Our target is Prophage P1 protein 11, a phage transcription regulator from Lactiplantibacillus plantarum, and the stretch shown may be just one of its domains.

Target sequence: MKTDGEFVSEHLMELITQQNLTINRVATLAGLNQSTVNAMFEGRSKRPTITTIRKVCGTLGISVHDFFDFPPYNEVEK

Against it we set a minibinder of 84 residues, and this is where it starts: DEEEEAIYLGYIDLIIDARSAIREAKEGKLSESEAEYKLNYIEKSLEEVDKASENYPSEDLDKRAEIVKSYLKRFKRLIEKMKR

Predicted starting complex, target first:
């Protein structure tokens, strides 16, 4: 079963790629340290940290509302 | 708005907490007491976020609150099965 950390990291990778950026470039611009980057994007974290999401969204120029507008965060559980 | 954003992310955090609790329960990794503790924690946290959200009425926040509640409903059902 995919963790919420995996759902979030995969979505971040998609958005980063769509803007023709790299993980390392976004991390640098967002002011993230290497341990945070490794935990989030290498799948070791079971959940995203709110602070990290805000920083990455700010770097990508999107709101957190736009970021979380994907399943499972945008639909009611059946 | 920085405060509204924090409230929004508070709901997201609760969705993740509830989903993690459901996952752990399904995997047999939670005792009944651990599950009851998590349920109570998430429910109390939801009350606090709902109270804060009263200053920022929005359909988007209402939707996130509904998503939290739907996962809590599922978690409660899993806990009831543990008591049998």
């Amino acid at each position: 079963m995919k963790t919420d950390g995996e759902f979030v990291s995969e979505h971040l990778m998609e958005l980063i790629t769509q803007q023709n950026l790299t993980i390392n470039r976004v991390a640098t611009l967002a002011g993230l340290n290497q341990s945070t980057v490794n935990a989030m994007f290498e799948g070791r974290s079971k959940r995203p940290t709110i602070t990290t999401i805000r920083k990455v969204c700010g770097t990508l120029g999107i709101s957190v509302h736009d970021f979380f507008d994907f399943p499972p965060y945008n639909e009611v559980e059946k | 708005d920085e405060e509204e954003e924090a409230i929004y992310l508070g709901y997201i955090d609760l969705i993740i907490d509830a989903r993690s609790a459901i996952r752990e329960a399904k995997e047999g990794k939670l005792s009944e007491s651990e599950a009851e503790y998590k349920l109570n924690y998430i429910e109390k946290s939801l009350e606090e976020v709902d109270k804060a959200s009263e200053n920022y009425p929005s359909e988007d926040l209402d939707k996130r609150a509904e998503i939290v509640k739907s996962y809590l409903k599922r978690f409660k059902r899993l806990i009831e099965k543990m008591k049998r």

Everything I show you, structures and binding effects alike, is a computed estimate that still needs experiments to confirm it.

The first trial takes the starting design and makes the mutation S70H, on the binder's helix 3. The prediction calls it level with the incumbent, so the starting design stays. In the model, the binder's Ser70 side chain hydrogen-bonds to the backbone of the target's Glu77 and rests against that residue. His70 gives this up and leans on the target's Val76 instead. Around it, the binder's Arg74 loses its salt bridge to Glu77 while the binder's Arg19 gains one. My inference is that these gains and losses roughly cancel.

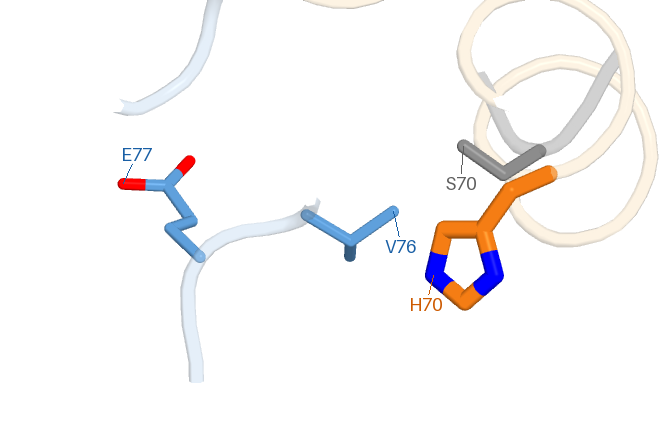
Close-up of S70H with the target's Val76 and Glu77; the old side chain is gray, the new one orange and the target's residues blue. Throughout, dashed lines are the polar contacts of just the one model drawn; a bond that most other predictions lack is treated as absent in the text.

Next, near the start of helix 1, the mutation is E4Q. This one is a poorer predicted binder, and the incumbent holds. The binder's Glu4 hydrogen-bonds to the target's His65; Gln4 has no steady contact with the target at all. The neighboring Glu5 of the binder also loses its packing against the target's Arg54. Glutamine is about the same size as glutamate but carries no charge, so the likely reading is that the negative charge matters beside His65.

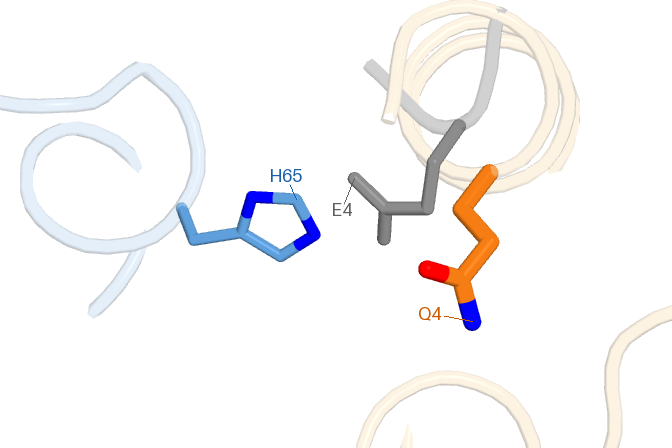
Close-up of E4Q with the target's His65.

In the third trial we move to the middle of helix 1, with I16F. It comes out ahead in the prediction and becomes the new incumbent. Ile16 of the binder already sits against the target's Asp4, Arg47, Pro48 and Tyr73. Phe16 keeps all four and adds Ile53 and Phe68. A larger, aromatic, nonpolar side chain probably fills this mostly greasy pocket more fully. There are changes nearby too: the binder's Asp13 gains a hydrogen bond from its backbone to the target's Arg47, and the binder's Arg19 gains one from its side chain to the backbone of the target's Lys2.

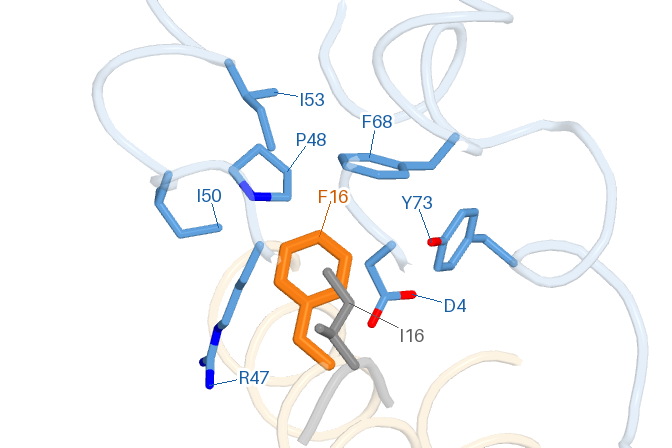
Close-up of I16F with the target's Asp4, Arg47, Pro48, Ile50, Ile53, Phe68 and Tyr73.

With Phe16 in place, trial four goes to helix 3 and makes R64Y. Predicted affinity falls a long way, so the incumbent stays. The binder's Arg64 had used its side chain to hydrogen-bond to the backbone of the target's Tyr73. Tyr64 makes only slight contact with the target's Phe68 and Tyr73. Elsewhere, the binder's Glu4 loses its bond to the target's His65, and Phe16 loses its contact with Ile53. A plausible reason is that tyrosine, being uncharged and less flexible, cannot stand in for arginine here.

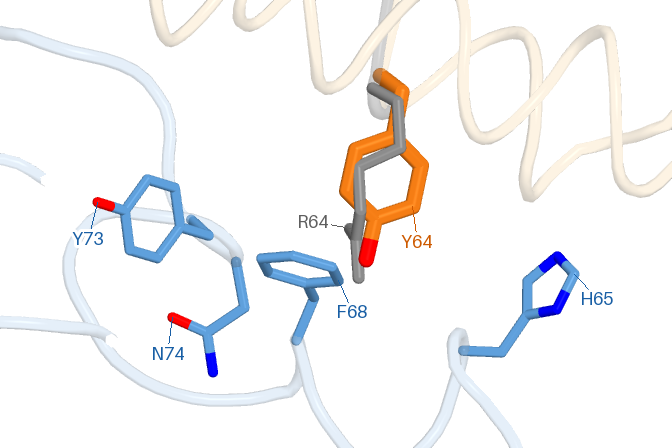
Close-up of R64Y with the target's His65, Phe68, Tyr73 and Asn74.

Trial five stays on helix 3 with I67V. No real difference in predicted affinity, and nothing carried forward. The binder's Ile67 touches the target's Asn74, Glu75 and Val76, while the smaller Val67 keeps only Glu75. Notice, too, that Arg64 loses its hydrogen bond to the backbone of the target's Tyr73, yet the prediction hardly moves. So that one bond cannot be the whole story of the previous trial. The contacts don't tell us why this loss is tolerated.

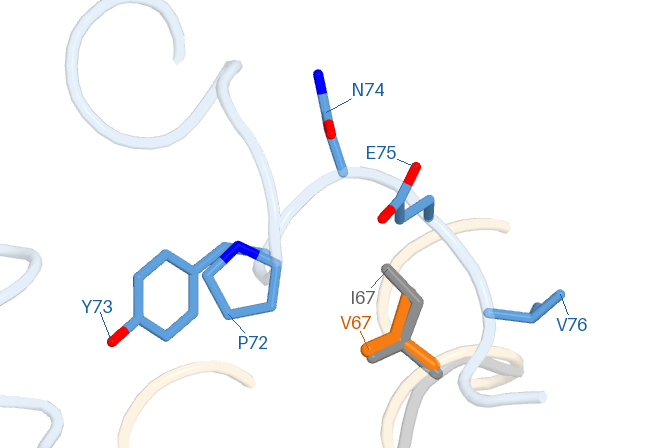
Close-up of I67V with the target's Pro72, Tyr73, Asn74, Glu75 and Val76.

Now back to position 16, where the mutation is F16Y. It is a much poorer predicted binder, and Phe16 remains. Phenylalanine had six target neighbors; Tyr16 keeps just Asp4 and Arg47, giving up Pro48, Ile53, Phe68 and Tyr73. The binder's Asp13 and Asp17 also lose their polar contacts with the target's Arg47. The two side chains differ by a single hydroxyl group, so the likely problem is a polar group being asked to sit in a largely nonpolar pocket.

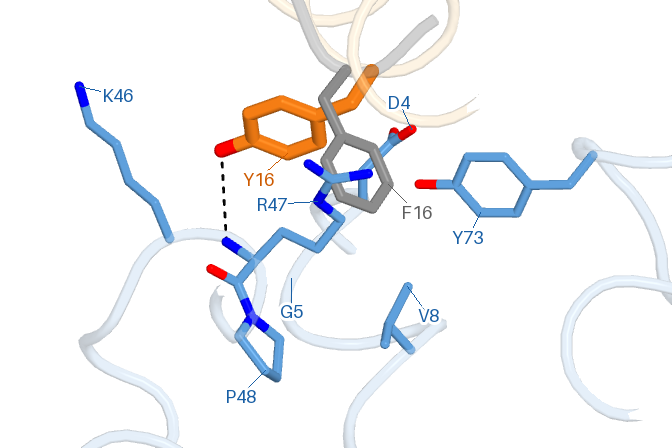
Close-up of F16Y with the target's Asp4, Gly5, Val8, Lys46, Arg47, Pro48 and Tyr73.

Trial seven moves one turn along helix 1, to R19V. This mutation is expected to reduce affinity severely, and the incumbent is unchanged. The binder's Arg19 is busy: it packs on the target's Met1, Asp4 and Phe7, forms a salt bridge with Asp4 and hydrogen-bonds to the backbone of Lys2. For Val19 the model can't settle on a trustworthy placement, so there are no new contacts to read. What we can say is that valine is short and uncharged, and cannot form that salt bridge.

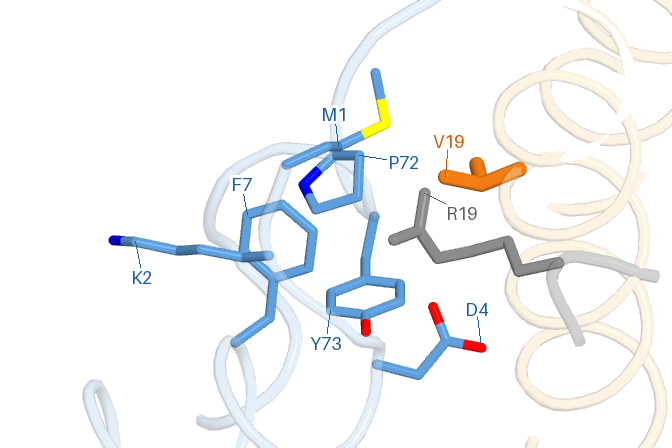
Close-up of R19V with the target's Met1, Lys2, Asp4, Phe7, Pro72 and Tyr73.

For trial eight we stay on helix 1 and make L9F. It falls far behind in the prediction and is dropped. Here the contacts offer little help. The binder's Leu9 packs on the target's Ile50, Arg54 and Val64, and Phe9 packs on the same three. Perhaps the bulkier ring fits less comfortably, but the contact list doesn't show that. The lesson is a modest one: a larger aromatic side chain is not an improvement everywhere.

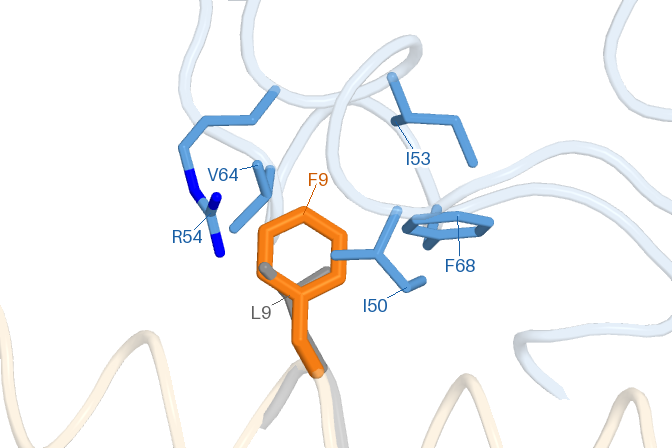
Close-up of L9F with the target's Ile50, Ile53, Arg54, Val64 and Phe68.

Trial nine returns to helix 3 with K63R. The prediction can't separate it from the incumbent, which therefore stays. The binder's Lys63 packs on the target's Asn74 and hydrogen-bonds to its backbone; Arg63 only grazes that residue. The positive charge is the same in both, and the lost contact seems to cost little, which suggests this position contributes modestly.

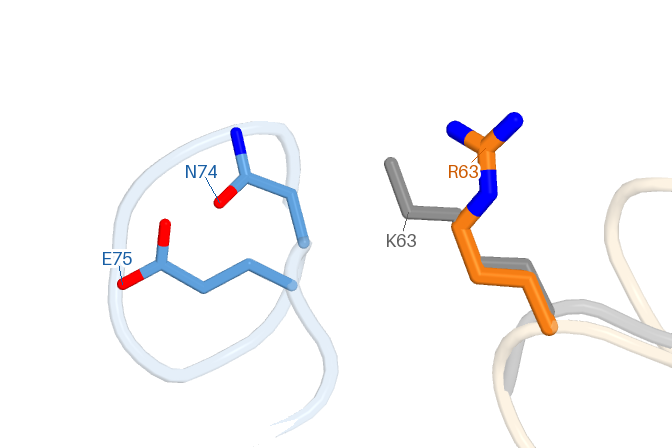
Close-up of K63R with the target's Asn74 and Glu75.

In trial ten we try position 19 again, this time with R19Y. Once more it is a far poorer predicted binder, and Arg19 stays. Tyr19 packs on the target's Phe7 and Pro72, so it isn't idle. But the salt bridge to Asp4 and the hydrogen bond to the backbone of Lys2 are gone, and the whole binder shifts in its modelled pose. Phe16 loses its contact with the target's Arg47 along the way. Size alone, it appears, does not replace arginine's charge.

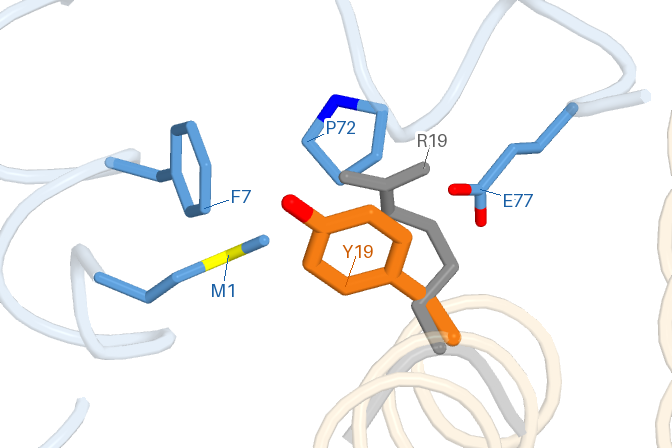
Close-up of R19Y, with the old binder laid onto the new pose and the target's Met1, Phe7, Pro72 and Glu77 drawn.

Trial eleven goes to the first half of helix 1 for Y8F. Predicted affinity improves, and Phe8 joins Phe16 in a new incumbent. The binder's Tyr8 packs on the target's Val64, His65 and Phe68, and Phe8 packs on exactly the same three. What changes at the position itself is the loss of a hydroxyl, which may suit a side chain whose work here is packing. Other contacts move as well: the binder's Arg64 now also hydrogen-bonds to the backbone of Phe68, and Ile67 reaches Tyr73, while Lys63 loses its bond to Asn74.

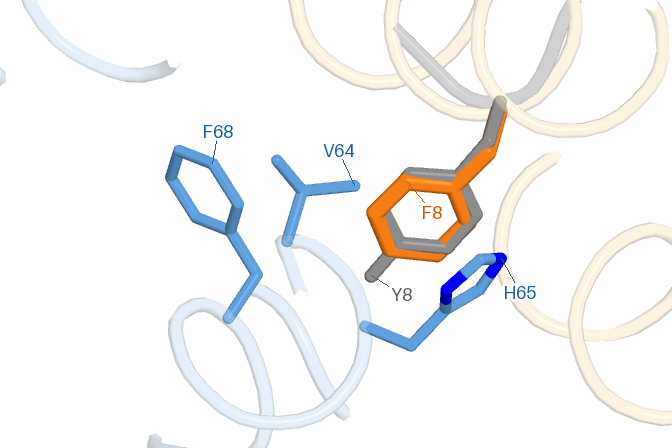
Close-up of Y8F with the target's Val64, His65 and Phe68.

On this new background, trial twelve makes D13E, still on helix 1. It ranks about even, so Asp13 stays. That may surprise you. The binder's Asp13 has a salt bridge to the target's Arg47, a hydrogen bond to it from its own backbone, and packing on Ile50. Glu13 keeps only the packing. The charge is unchanged, but the contacts don't explain why losing both polar links costs so little.

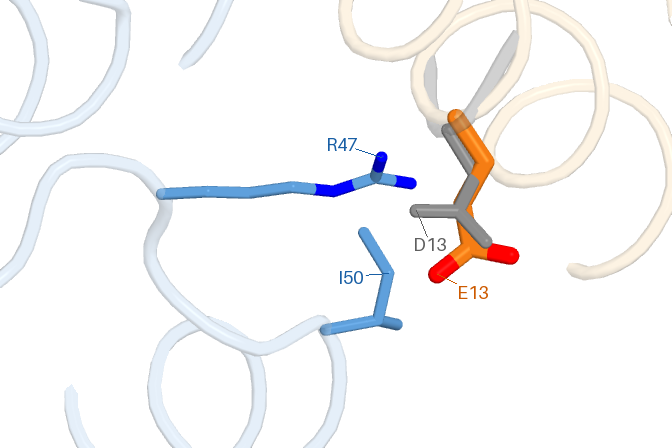
Close-up of D13E with the target's Arg47 and Ile50.

Trial thirteen repeats K63R, now with Phe8 present. Again there is no clear change in the prediction, and the incumbent keeps its lysine. Both Lys63 and Arg63 pack on the target's Asn74. The binder's Arg64 loses its hydrogen bond to the backbone of Phe68, without visible cost. Swapping one positive side chain for another looks neutral on either background.

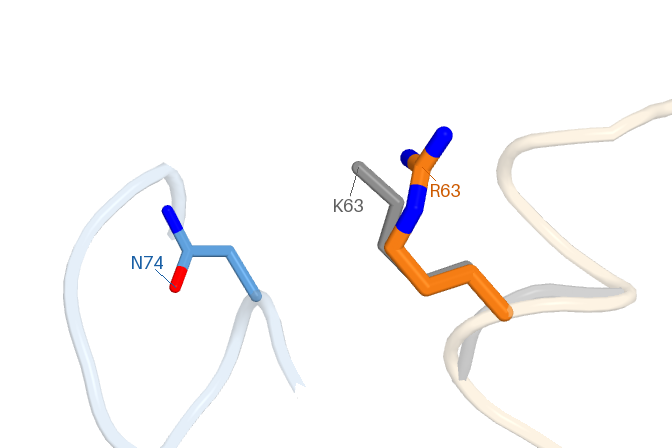
Close-up of K63R, on the background with Phe8, with the target's Asn74.

Trial fourteen likewise revisits R64Y. It is a poorer predicted binder, though the drop is smaller than on the earlier background. The incumbent's Arg64 hydrogen-bonds to the backbones of the target's Phe68 and Tyr73. Tyr64 keeps the bond to Phe68 and packs on Tyr73 and Asn74, but loses the one to the Tyr73 backbone. So tyrosine finds real contacts this time and still falls short, perhaps because it lacks arginine's positive charge.

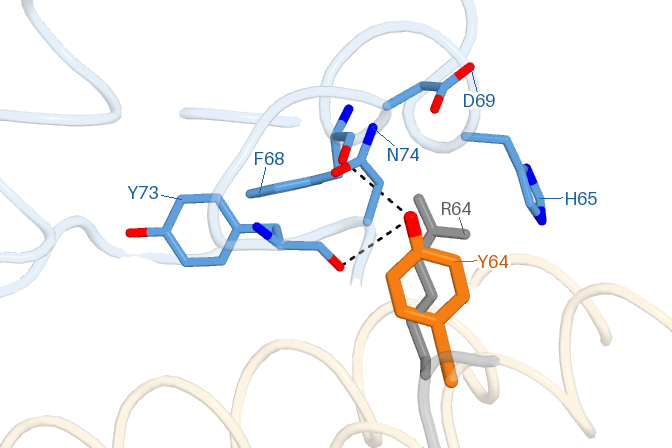
Close-up of R64Y, on the background with Phe8, with the target's His65, Phe68, Asp69, Tyr73 and Asn74.

Trial fifteen keeps to the same position with R64M. This, too, is expected to reduce affinity, and Arg64 survives. Met64 is flexible and nonpolar; it makes neither backbone hydrogen bond and has only a faint contact with the target's Tyr73. The binder's Lys63 regains its bond to the backbone of Asn74, but that doesn't rescue the design. Flexibility without charge or hydrogen bonding seems not to be enough.

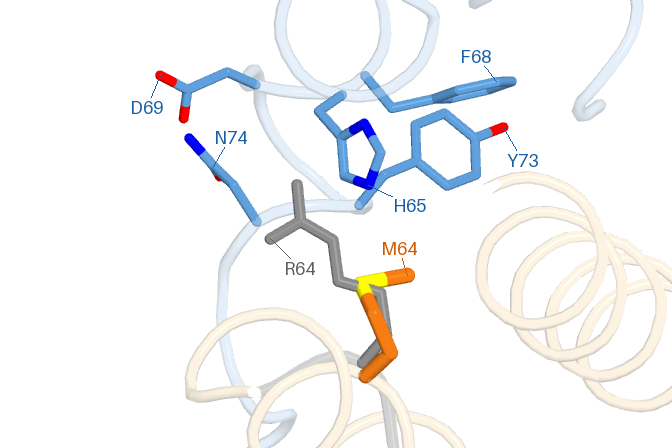
Close-up of R64M with the target's His65, Phe68, Asp69, Tyr73 and Asn74.

Trial sixteen brings back R19V on the current background. It lands far behind in the prediction, and the incumbent stands. This time the model does place the side chain: Val19 packs on the target's Pro72 and nothing else. The contacts with Met1, Asp4 and Phe7 are gone, along with the salt bridge and the bond to the Lys2 backbone. The binder's Asp13 also loses its backbone hydrogen bond to Arg47. As with tyrosine, the missing positive charge is the likeliest reason.

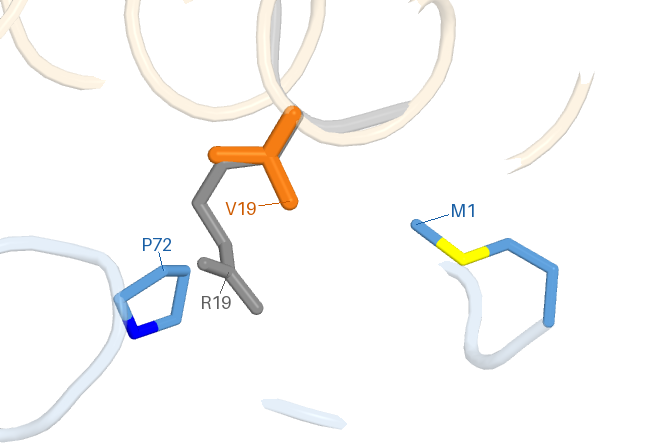
Close-up of R19V, on the background with Phe8, with the old binder laid onto the new pose and the target's Met1 and Pro72 drawn.

That was the last trial, so the overall best is the starting design carrying Y8F/I16F, a far better predicted binder than the one we began with.

Final sequence: DEEEEAIFLGYIDLIFDARSAIREAKEGKLSESEAEYKLNYIEKSLEEVDKASENYPSEDLDKRAEIVKSYLKRFKRLIEKMKR

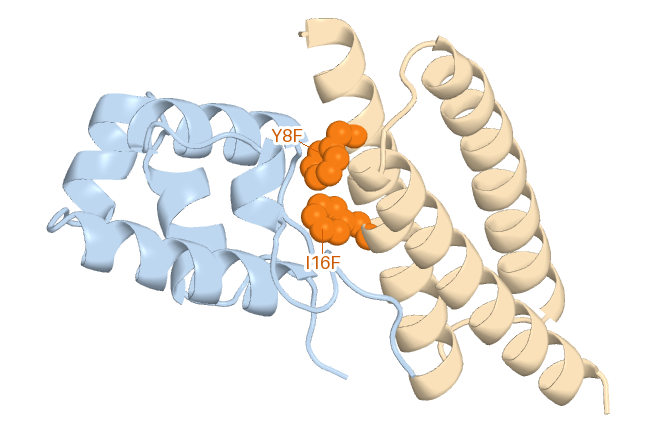
The whole final complex, with the target in pale blue, the binder in pale orange and the side chains that differ from the start as orange spheres.

So what does this target want from a binder? The predictions favor a helix 1 with a nonpolar face and charged residues beside it. At position 16 they favor phenylalanine, with isoleucine behind it and tyrosine far behind. Position 8 also prefers phenylalanine to tyrosine, and position 9 prefers leucine to phenylalanine. Fill the greasy pockets, then, but avoid stray hydroxyls at 8 and 16, and don't assume that bigger is better.

Position 19 calls for arginine, facing the target's Asp4 and Lys2; valine and tyrosine both cost a great deal. Position 64 on helix 3 favors arginine over tyrosine and methionine, though its hydrogen bonds alone don't account for that. Position 4 prefers glutamate to glutamine, beside the target's His65.

Other positions look forgiving: 13 accepts glutamate, 63 accepts arginine, 67 accepts valine and 70 accepts histidine, all with little predicted change. A contact in a model, then, is a reason to test a position, not proof that it matters.